Editing an antibody Fv against a bacterial cytidine deaminase

The target was a cytidine deaminase from Pseudomonadota, an enzyme that converts cytidine to uridine.

Target sequence: MPNSAPQTSERSLSEHDLVAAVKEAQKQAYAPYSNFPVGAVIRTASGQIFSGCNVENASYPEGTCAEAGAIANMVMHGGRDIAEIYVIGNGDGLVSPCGGCRQRIREFSNPNTTIHICGPEGVRKVITISELLPYSFGPEHLIPKQAG

Starting heavy chain (HC) and light chain (LC) variable domains: VH: EVQLQQSGPELVQPGASVKISCKTSGYNLNTAFIHWVKQSHGKSLEWIGGIWLSDGSKSYKQSFKDKATLTVDKSSSTAYMELNSLTSEDSAVYYCATSELLYWGQGTLVTVSA VL: DILLTQSPAILSVSPGERVSFSCRASQSVLTRLHWFQQRINGSPRLLIEYATESLSGIPSRFSGSGSGTDFTLTINSVESEDIADYYCQQSVEMPYTFGSGTKLEIK

Co-folded model of the target and the binder:
């Protein structure tokens, strides 16, 4: 989206800007064993953008997913609330987060946090974290909610 | 200001092909995405597919995969749609539009006549 | 593919009346539902994006509401320039789809 309104210097990034970012994140992936690079880009509730890519390891269980990388980047810079996360992998299908990564996303999400499943052509499907991980375990199960 | 200028009307015979152009101006080529939309006379709009000007990555609605071919010429900031094996059902106005369908071209009338 | 059903097919109202256009999706589109106006011989024009967000330059008499599967476009006080066809469109999943349209007529 070039501009969705009379543009000022503070305009929000469009969905297509985020798709361009996640395509770039995918290119940085270290995936020599699977040849299946994955990129992820978080937009926080405050509008901050954080990228990640998968990093494989010769000892396969030691690999890390793109979503985990994006979350680490976010947390390192003080982000705690995922509004949107864009994920891109290869192929014509819907490459959604694996089960472990759904739980990682859930930790920093609200029920309406959206996952944007992308290909190089754009967003193929948008789905909420609550749809991907219903009845999920979360922080509220371990930390009593404080009175506002 | 973003503008999309489409090529002019086409009158073609059944079985022929036609190539419609959509020249962009004022659009950031690194994030430029062009949708293509069909509108038959008196009918609703139908999304055909779309293409990135930057790298030519594209998507098609399944029913158009064998009918339409989307391409780009980045140096001229122009997207193209080629329609092949034309029949009377392909007679329509064809639009190009920017990301999120915000800015639209003026439309290109394609008429397929015996 | 997500089917968008617009009703009614034709709305016929007097100038100054309030009018509402309905769009129902065959499955949830979250809030990724957009409204377009198309005047005779014109290109479609985006009015409302993401169910409720008016574009710059759109008259304030236009508003949108809804989420999930049921959405409404409202014109608070219809003017003669609003004679057009109105379409909804979803962007929650490819292929993107449009509704069948509602024609607005002025009595």
């Amino acid at each position: 989206m070039p501009n969705s309104a009379p543009q000022t210097s503070e305009r929000s990034l469009s969905e297509h800007d985020l798709v361009a970012a996640v395509k770039e994140a995918q290119k940085q992936a270290y995936a020599p064993y699977s040849n299946f690079p994955v990129g992820a880009v978080i937009r926080t509730a405050s509008g901050q953008i954080f990228s990640g890519c998968n990093v494989e390891n010769a000892s396969y269980p030691e690999g890390t997913c793109a979503e985990a990388g994006a979350i680490a980047n976010m947390v390192m810079h003080g982000g705690r609330d995922i509004a949107e996360i864009y994920v891109i992998g290869n192929g014509d299908g819907l490459v959604s987060p694996c089960g472990g990564c759904r739980q990682r996303i859930r930790e920093f999400s609200n029920p309406n946090t959206t996952i944007h499943i992308c290909g190089p052509e754009g967003v193929r499907k948008v789905i909420t974290i609550s749809e991907l991980l219903p009845y999920s375990f979360g922080p509220e199960h371990l930390i009593p909610k404080q009175a506002g | 200001e973003v503008q999309l200028q489409q090529s002019g009307p086409e009158l073609v015979q059944p079985g022929a092909s036609v190539k419609i152009s959509c020249k962009t101006s004022g659009y950031n080529l690194n994030t430029a995405f062009i949708h293509w939309v069909k509108q038959s006379h008196g009918k609703s709009l139908e999304w055909i597919g779309g293409i990135w000007l930057s790298d030519g990555s594209k998507s098609y609605k399944q029913s158009f995969k064998d009918k339409a071919t989307l391409t780009v010429d980045k140096s001229s900031s122009t997207a193209y749609m080629e329609l092949n094996s034309l029949t009377s059902e392909d007679s329509a106005v064809y639009y190009c539009a920017t990301s999120e369908l915000l800015y639209w071209g003026q439309g290109t009338l394609v008429t397929v006549s015996a | 593919d997500i089917l968008l059903t617009q009703s009614p097919a034709i709305l016929s109202v007097s100038p100054g009346e309030r009018v509402s256009f309905s769009c129902r999706a065959s499955q949830s589109v979250l809030t990724r539902l957009h409204w377009f106006q198309q005047r005779i011989n014109g290109s479609p024009r985006l009015l409302i994006e993401y169910a409720t967000e008016s574009l710059s330059g759109i008259p304030s008499r236009f508003s949108g509401s809804g989420s999930g599967t049921d959405f409404t476009l409202t014109i608070n006080s219809v003017e003669s320039e609003d004679i057009a066809d109105y379409y909804c469109q979803q962007s929650v999943e490819m292929p993107y789809t449009f509704g069948s349209g509602t024609k607005l007529e002025i009595k």

The site joined a helix carrying E15, H16, V19 and K23 to a loop at P120 and E121 and the strand from G122 to T128. Binder residues here always carry HC or LC, numbered sequentially along each chain, and all other residues are the target's. Every structure and binding outcome below was computed, not measured.

At the start, the HC met the helix and loop, with HC W52 lying against H16, V19 and E121, while the LC ran along the strand and reached E15. Each step edited the best design so far and was compared with it.

The first step combined LC R32V and LC V92D, for a large predicted loss. LC R32, in CDR-L1, had formed a salt bridge with E15 and leaned on V126. LC V92, in CDR-L3, had touched V126 and hydrogen-bonded to it backbone to backbone. The variant could not be placed reliably, so its contacts were unknown, but removing a charge pair and putting an acid beside a hydrophobic residue may both have hurt.

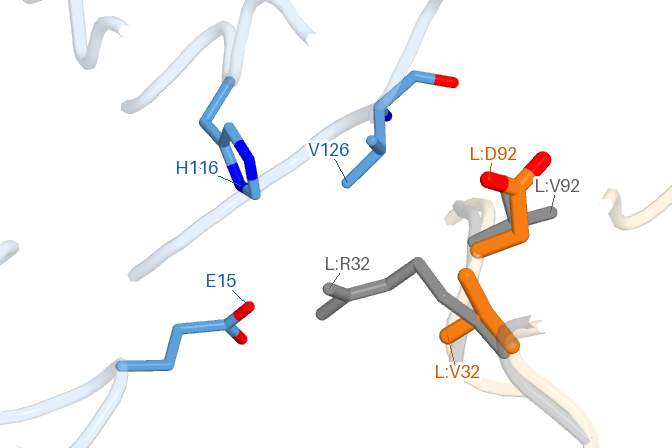
LC V92D and LC R32V near E15, H116 and V126, with the variant laid onto the earlier pose, old side chains in gray, new ones in orange and target residues in blue. Here and below, any dashes link polar atoms that lie close in one sampled model; the description keeps to bonds found in a majority of the models.

HC T31Y, HC E100Y, HC L102H and LC V92I together came out far behind in the prediction. HC T31, in CDR-H1, had only grazed H16, D17 and A20. In CDR-H3, HC E100 had hydrogen-bonded to the E15 backbone, while HC L102 had no lasting contact. Two new tyrosines might have crowded the helix, but without a dependable pose no single edit could be blamed.

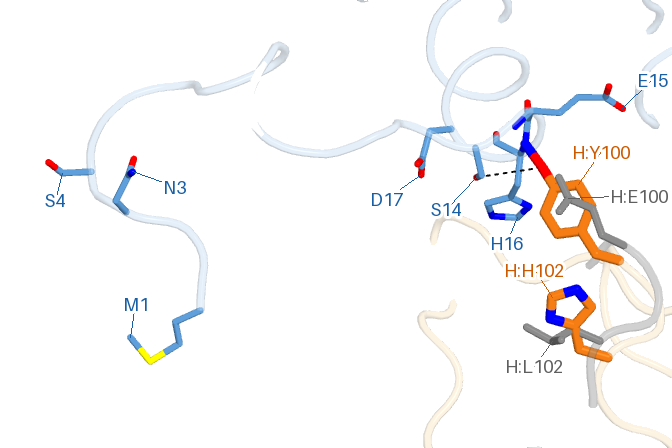
HC E100Y and HC L102H, shown with S14, E15, H16 and D17.

Pairing LC R32T with LC V92D gave a large predicted loss, and the binding position was again uncertain. Threonine, though polar, has neither the charge nor the reach that arginine had used to pair with E15. Because this step shared LC V92D with the first, the cost of losing the arginine could not be separated from that of adding the acid.

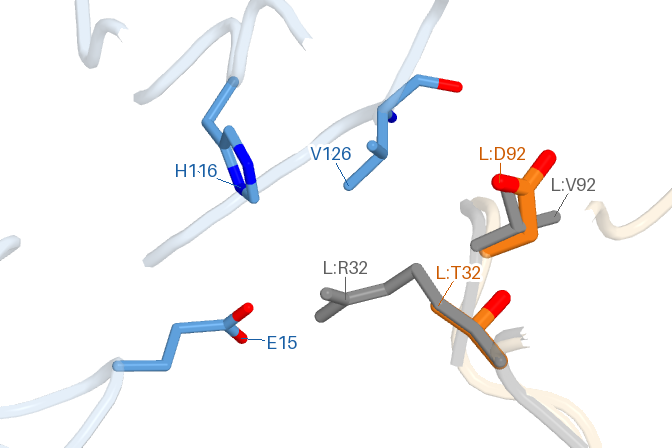
LC V92D and LC R32T near E15, H116 and V126, with the variant laid onto the earlier pose.

With HC Y27E, HC F33Y, HC D55E and HC S99Y, the design came out behind in the prediction. HC Y33, in CDR-H1, traded its predecessor's contact with H16 for contact with E121 and a hydrogen bond to that backbone. HC Y99, in CDR-H3, only brushed H16, where serine had fitted closely. HC E55, in CDR-H2, kept the salt bridge to K23, and HC position 27 stayed out of contact. HC W52 also lost its bond to the E121 backbone, and HC E100 neared the like-charged E15. A looser hold on H16 may have contributed.

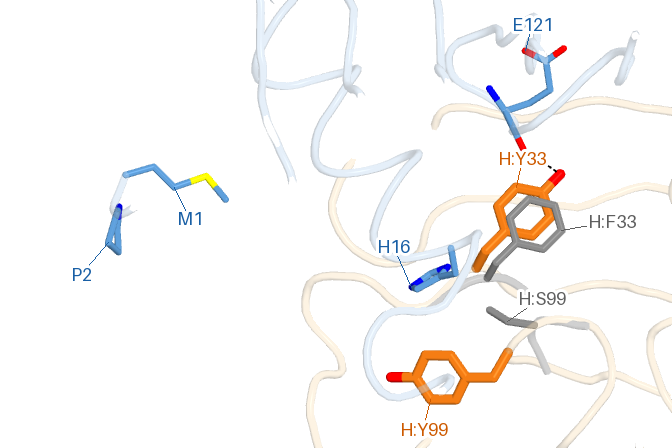
HC S99Y and HC F33Y, shown with H16 and E121.

HC S54D and HC L102D left the prediction about level, and were not kept. Neither position engaged the target consistently before or after, which probably explained why the added acids mattered little, although HC E100 lost its bond to the E15 backbone.

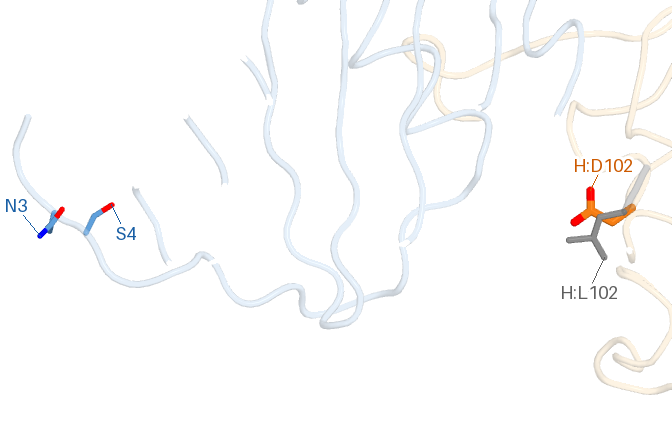
HC L102D, shown with N3 and S4.

Next came HC T31Y and LC E93W, and a large predicted loss. LC E93, in CDR-L3, had rested against K125 and formed a salt bridge with it, which tryptophan cannot do. Tyrosine again added bulk beside the helix. Either could have mattered, but the model settled on no trustworthy arrangement.

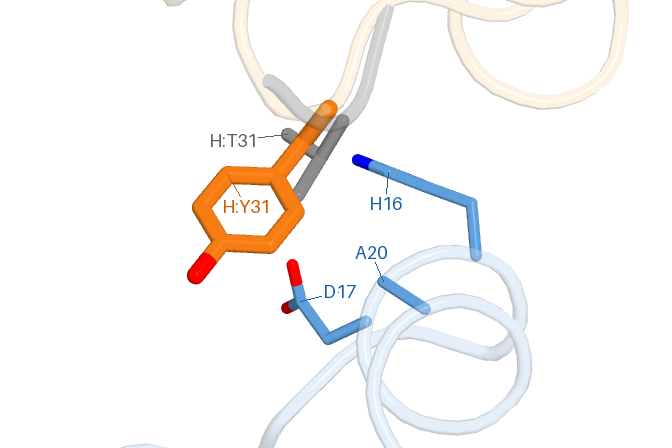
HC T31Y, shown with H16, D17 and A20.

The set HC K58H, HC E100V, LC E93Q and LC Y96D brought a predicted loss. HC V100 gave up the bond to the E15 backbone and merely skimmed H16. LC Q93 reached K125 with a neutral hydrogen bond in place of the salt bridge. LC D96, in CDR-L3, lost touch with the target, whereas tyrosine had bonded to the V123 backbone. HC position 58 remained marginal to E121. The weakened polar contacts likely added up.

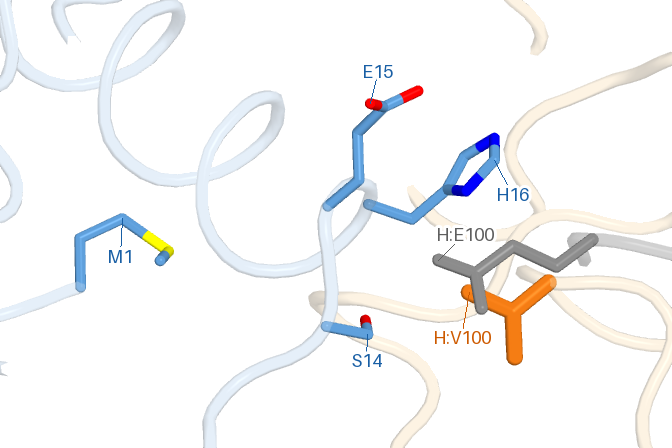
HC E100V, shown with S14, E15 and H16.

HC S59W with LC S91G fell far behind in the prediction. The tryptophan, in CDR-H2, lay against E121 as serine had, and the glycine, in CDR-L3, gave up a faint contact with V126. HC E100 gained a hydrogen bond to H16 but drew close to E15. These modest changes did not explain so large a loss.

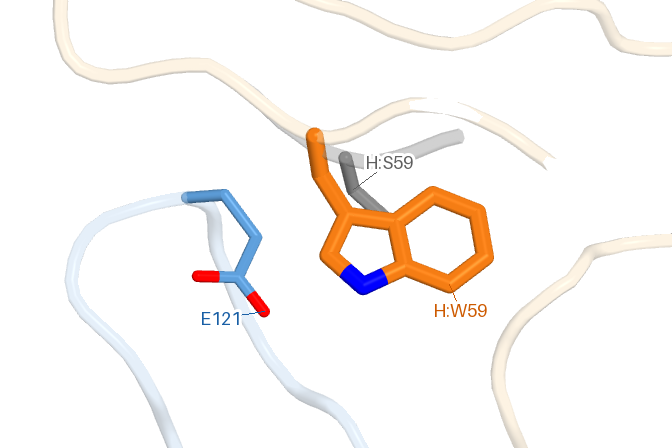
HC S59W, shown with E121.

A predicted loss followed HC Y27A and HC D55E. The longer acid still paired with K23, and HC position 27 still made no contact, yet HC S99 came away from H16 and HC E100 pressed against E15. Both steps that changed these two positions fell behind, so either the acid's length or a structural role for the tyrosine might have mattered.

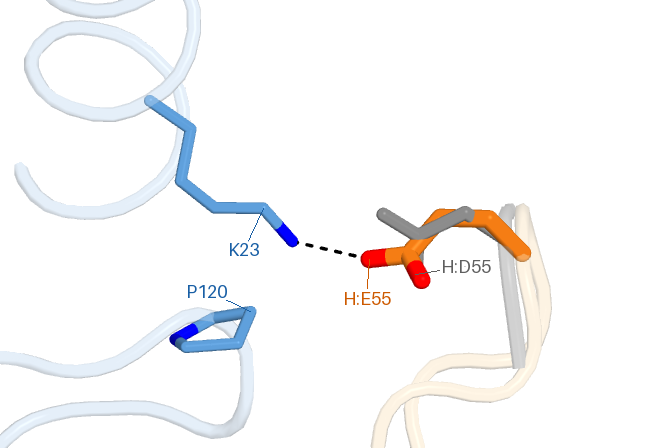
HC D55E, shown with K23 and P120.

Combining HC T31D, HC F33R, HC L102S and LC E93W produced a large predicted loss, with no reliable placement. Arginine replaced the aromatic ring that had rested on H16, aspartate put a charge at a position near D17, and the salt bridge to K125 was no longer possible. Their separate effects remained unknown.

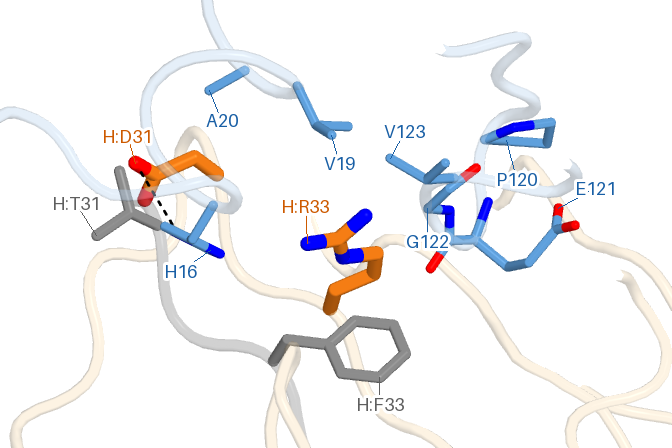
HC F33R and HC T31D, shown with H16, V19, A20, P120 and E121.

HC S57D and LC M94S came out ahead in the prediction. HC D57, in CDR-H2, kept serine's contact with P120 and added a salt bridge to K23, joining HC D55 at that lysine. In CDR-L3, LC M94 had stretched along E121 to R124. The smaller serine released G122 and V123, kept the backbone bond to R124 and hydrogen-bonded to E121. HC F33 moved from H16 to P120 and E121, HC W52 let go of E121, and the HC T31 backbone bonded to H16. The new polar pairings plausibly outweighed the lost packing, and both edits were carried forward.

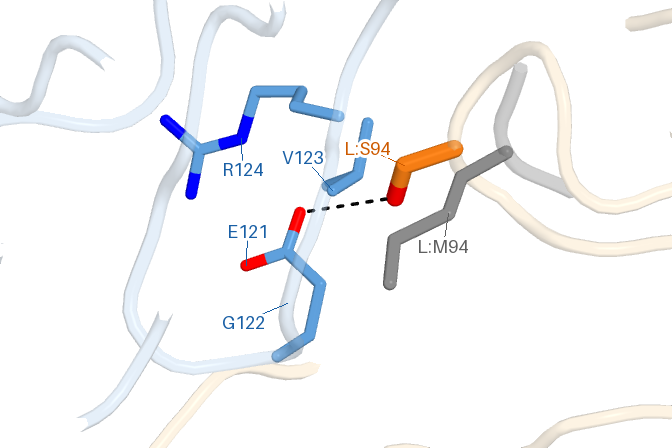
LC M94S, shown with E121, G122, V123 and R124.

On that new base, HC K58L, HC E100Q, LC L30Y and LC Y96N gave a predicted loss. LC Y30, in CDR-L1, extended leucine's contact with V126 to I127, T128 and E131, hydrogen-bonding to E131. However, LC N96 lost tyrosine's packing and hydrogen bonds at E121 and V123, and LC S94 lost its bond to E121. HC Q100 shed the like charge near E15 but exchanged bonds to the E15 and H16 backbone for one to S14, while HC L58 stayed peripheral. Extra contact at the edge apparently did not offset losses at the center.

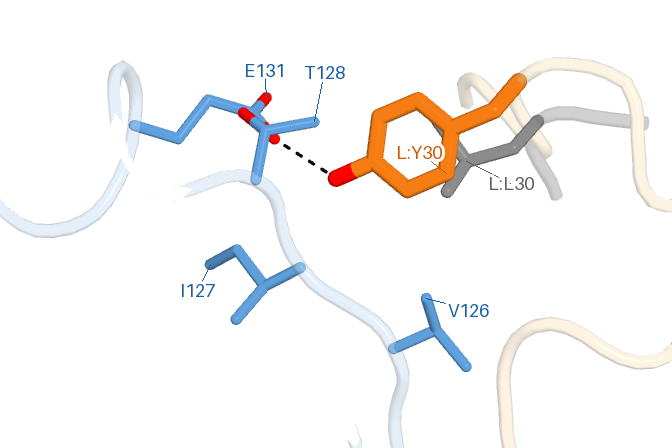
LC L30Y, shown with V126, I127, T128 and E131.

HC G56S, HC S59G, HC S99N and HC L102D yielded a predicted gain. HC N99 still lay against H16 and now hydrogen-bonded to it, as an amide can with a histidine ring, and HC E100 also bonded to H16 and rested on it. HC G59 gave up serine's bond to E121, the HC T31 backbone bond disappeared, and HC S56 and HC D102 stayed clear of the target. Better engagement of H16 was a likely reason, though no edit was isolated. All four entered the best design so far.

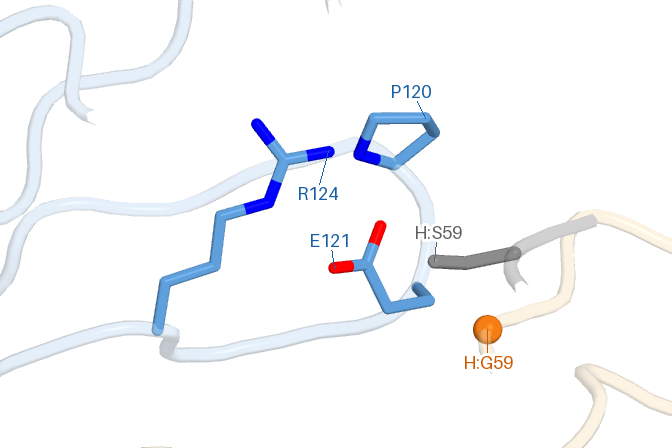
HC S59G, shown with P120, E121 and R124.

LC R32K and LC E93W came out behind in the prediction. Lysine kept the E15 salt bridge and V126 contact and added a hydrogen bond to H116. Tryptophan lay against the target's L94 and K125 but lost the salt bridge. New hydrogen bonds also formed to S14, E15 and H16, which left the missing charge pair at K125 as the more apparent cost.

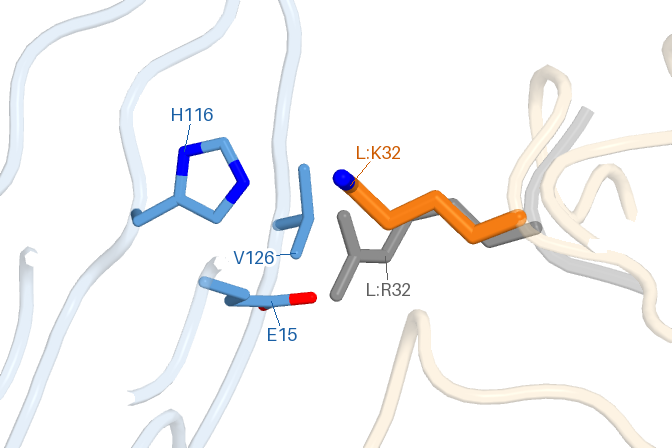
LC R32K, shown with E15, H116 and V126.

For HC D55Y, LC L30G, LC R32K and LC Y96F, the predicted loss was large. HC Y55 touched K23 and K27 and bonded to E24, but formed no salt bridge. LC G30 lost leucine's contacts with V126 and T128, and LC K32 held E15 but left V126. LC F96 met E121, where tyrosine had by then only grazed E15. The binder shifted, losing the LC V92 backbone bond to V126 and the HC E100 bonds to H16. Stripping the cover from V126 may have helped dislodge it.

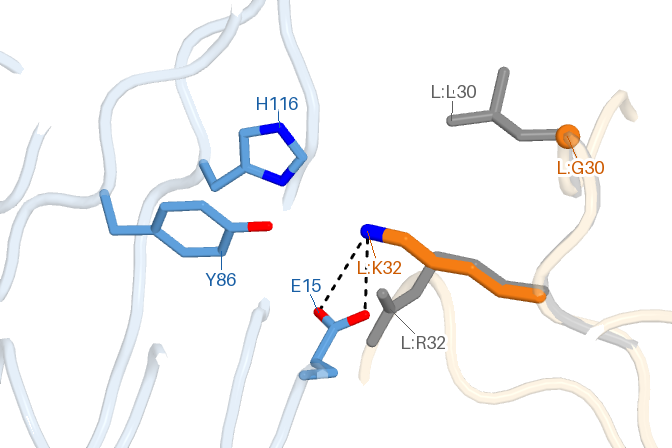
LC R32K and LC L30G near E15, Y86 and H116, with the old binder laid onto the new pose.

HC A32L, HC I34V, LC S54L and LC Y96R led to a predicted gain, and all were kept. LC R96 turned tyrosine's glancing contact with E15 into a salt bridge, joining LC R32 at that acid. The other edits, in CDR-H1 and CDR-L2, had no persistent contact before or after. The arginine was therefore the likeliest contributor, although the others could have adjusted the loops.

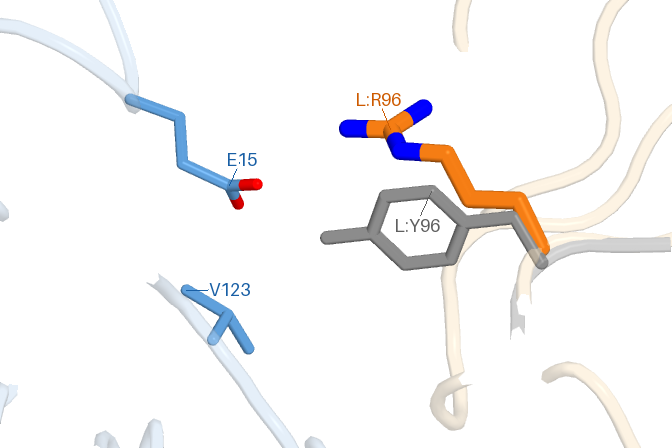
LC Y96R, shown with E15 and V123.

HC F33I, HC N99Q, LC E93Q and LC R96K put the design far behind in the prediction. HC I33 barely reached E121, where phenylalanine had made firm contact. HC Q99 preserved the bond to H16, but HC W52 lost contact with that histidine. LC Q93 reduced the K125 salt bridge to a hydrogen bond, and LC K96 failed to hold E15 despite its charge. Individually conservative edits seemed to have weakened several anchors at once.

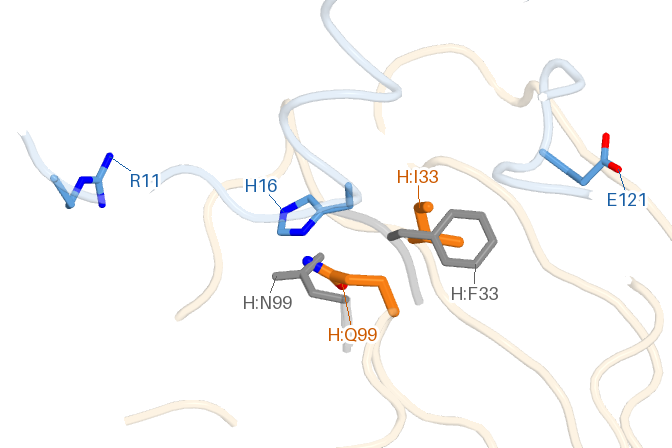
HC N99Q and HC F33I, shown with R11, H16 and E121.

The best design overall carried HC A32L, HC I34V, HC G56S, HC S57D, HC S59G, HC S99N, HC L102D, LC S54L, LC M94S and LC Y96R. It came out far ahead of the start in the prediction, with a confidently modelled interface.

Final sequences: VH: EVQLQQSGPELVQPGASVKISCKTSGYNLNTLFVHWVKQSHGKSLEWIGGIWLSDSDKGYKQSFKDKATLTVDKSSSTAYMELNSLTSEDSAVYYCATNELDYWGQGTLVTVSA VL: DILLTQSPAILSVSPGERVSFSCRASQSVLTRLHWFQQRINGSPRLLIEYATELLSGIPSRFSGSGSGTDFTLTINSVESEDIADYYCQQSVESPRTFGSGTKLEIK

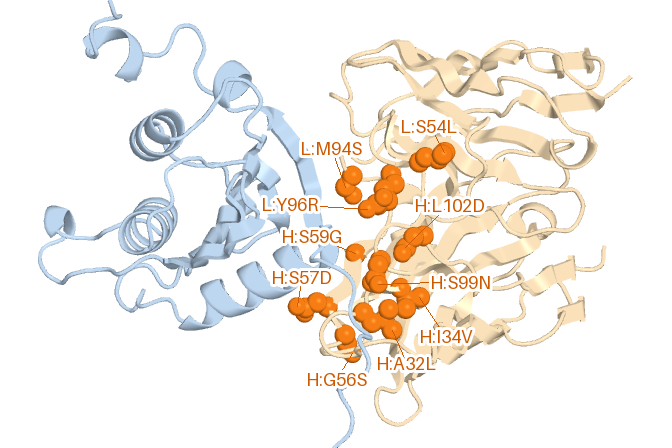
The whole final complex, with the target in pale blue, the binder in pale orange and side chains that differ from the start as orange spheres.

The predictions favored a binder that answered this site's charges: arginines at LC 32 and LC 96 for E15, aspartates at HC 55 and HC 57 for K23, and glutamate at LC 93 for K125. H16 suited hydrogen-bonding partners, HC N99 and HC E100, even with the latter close to E15. Aromatic HC W52 spanned the helix and loop, and HC F33 covered E121. Along the strand, hydrophobic LC L30 and LC V92 covered V126, while LC V92 and the small LC S94 supplied backbone bonds to V126 and R124.

The predictions disfavored designs that neutralized those charged partners, uncovered V126, or put bulky aromatics at HC 31, HC 59, HC 99 or HC 100. Because edits always came in groups, these preferences were inferences from combinations. Across them, keeping the charge pairs and backbone bonds appeared to matter more than adding contact area.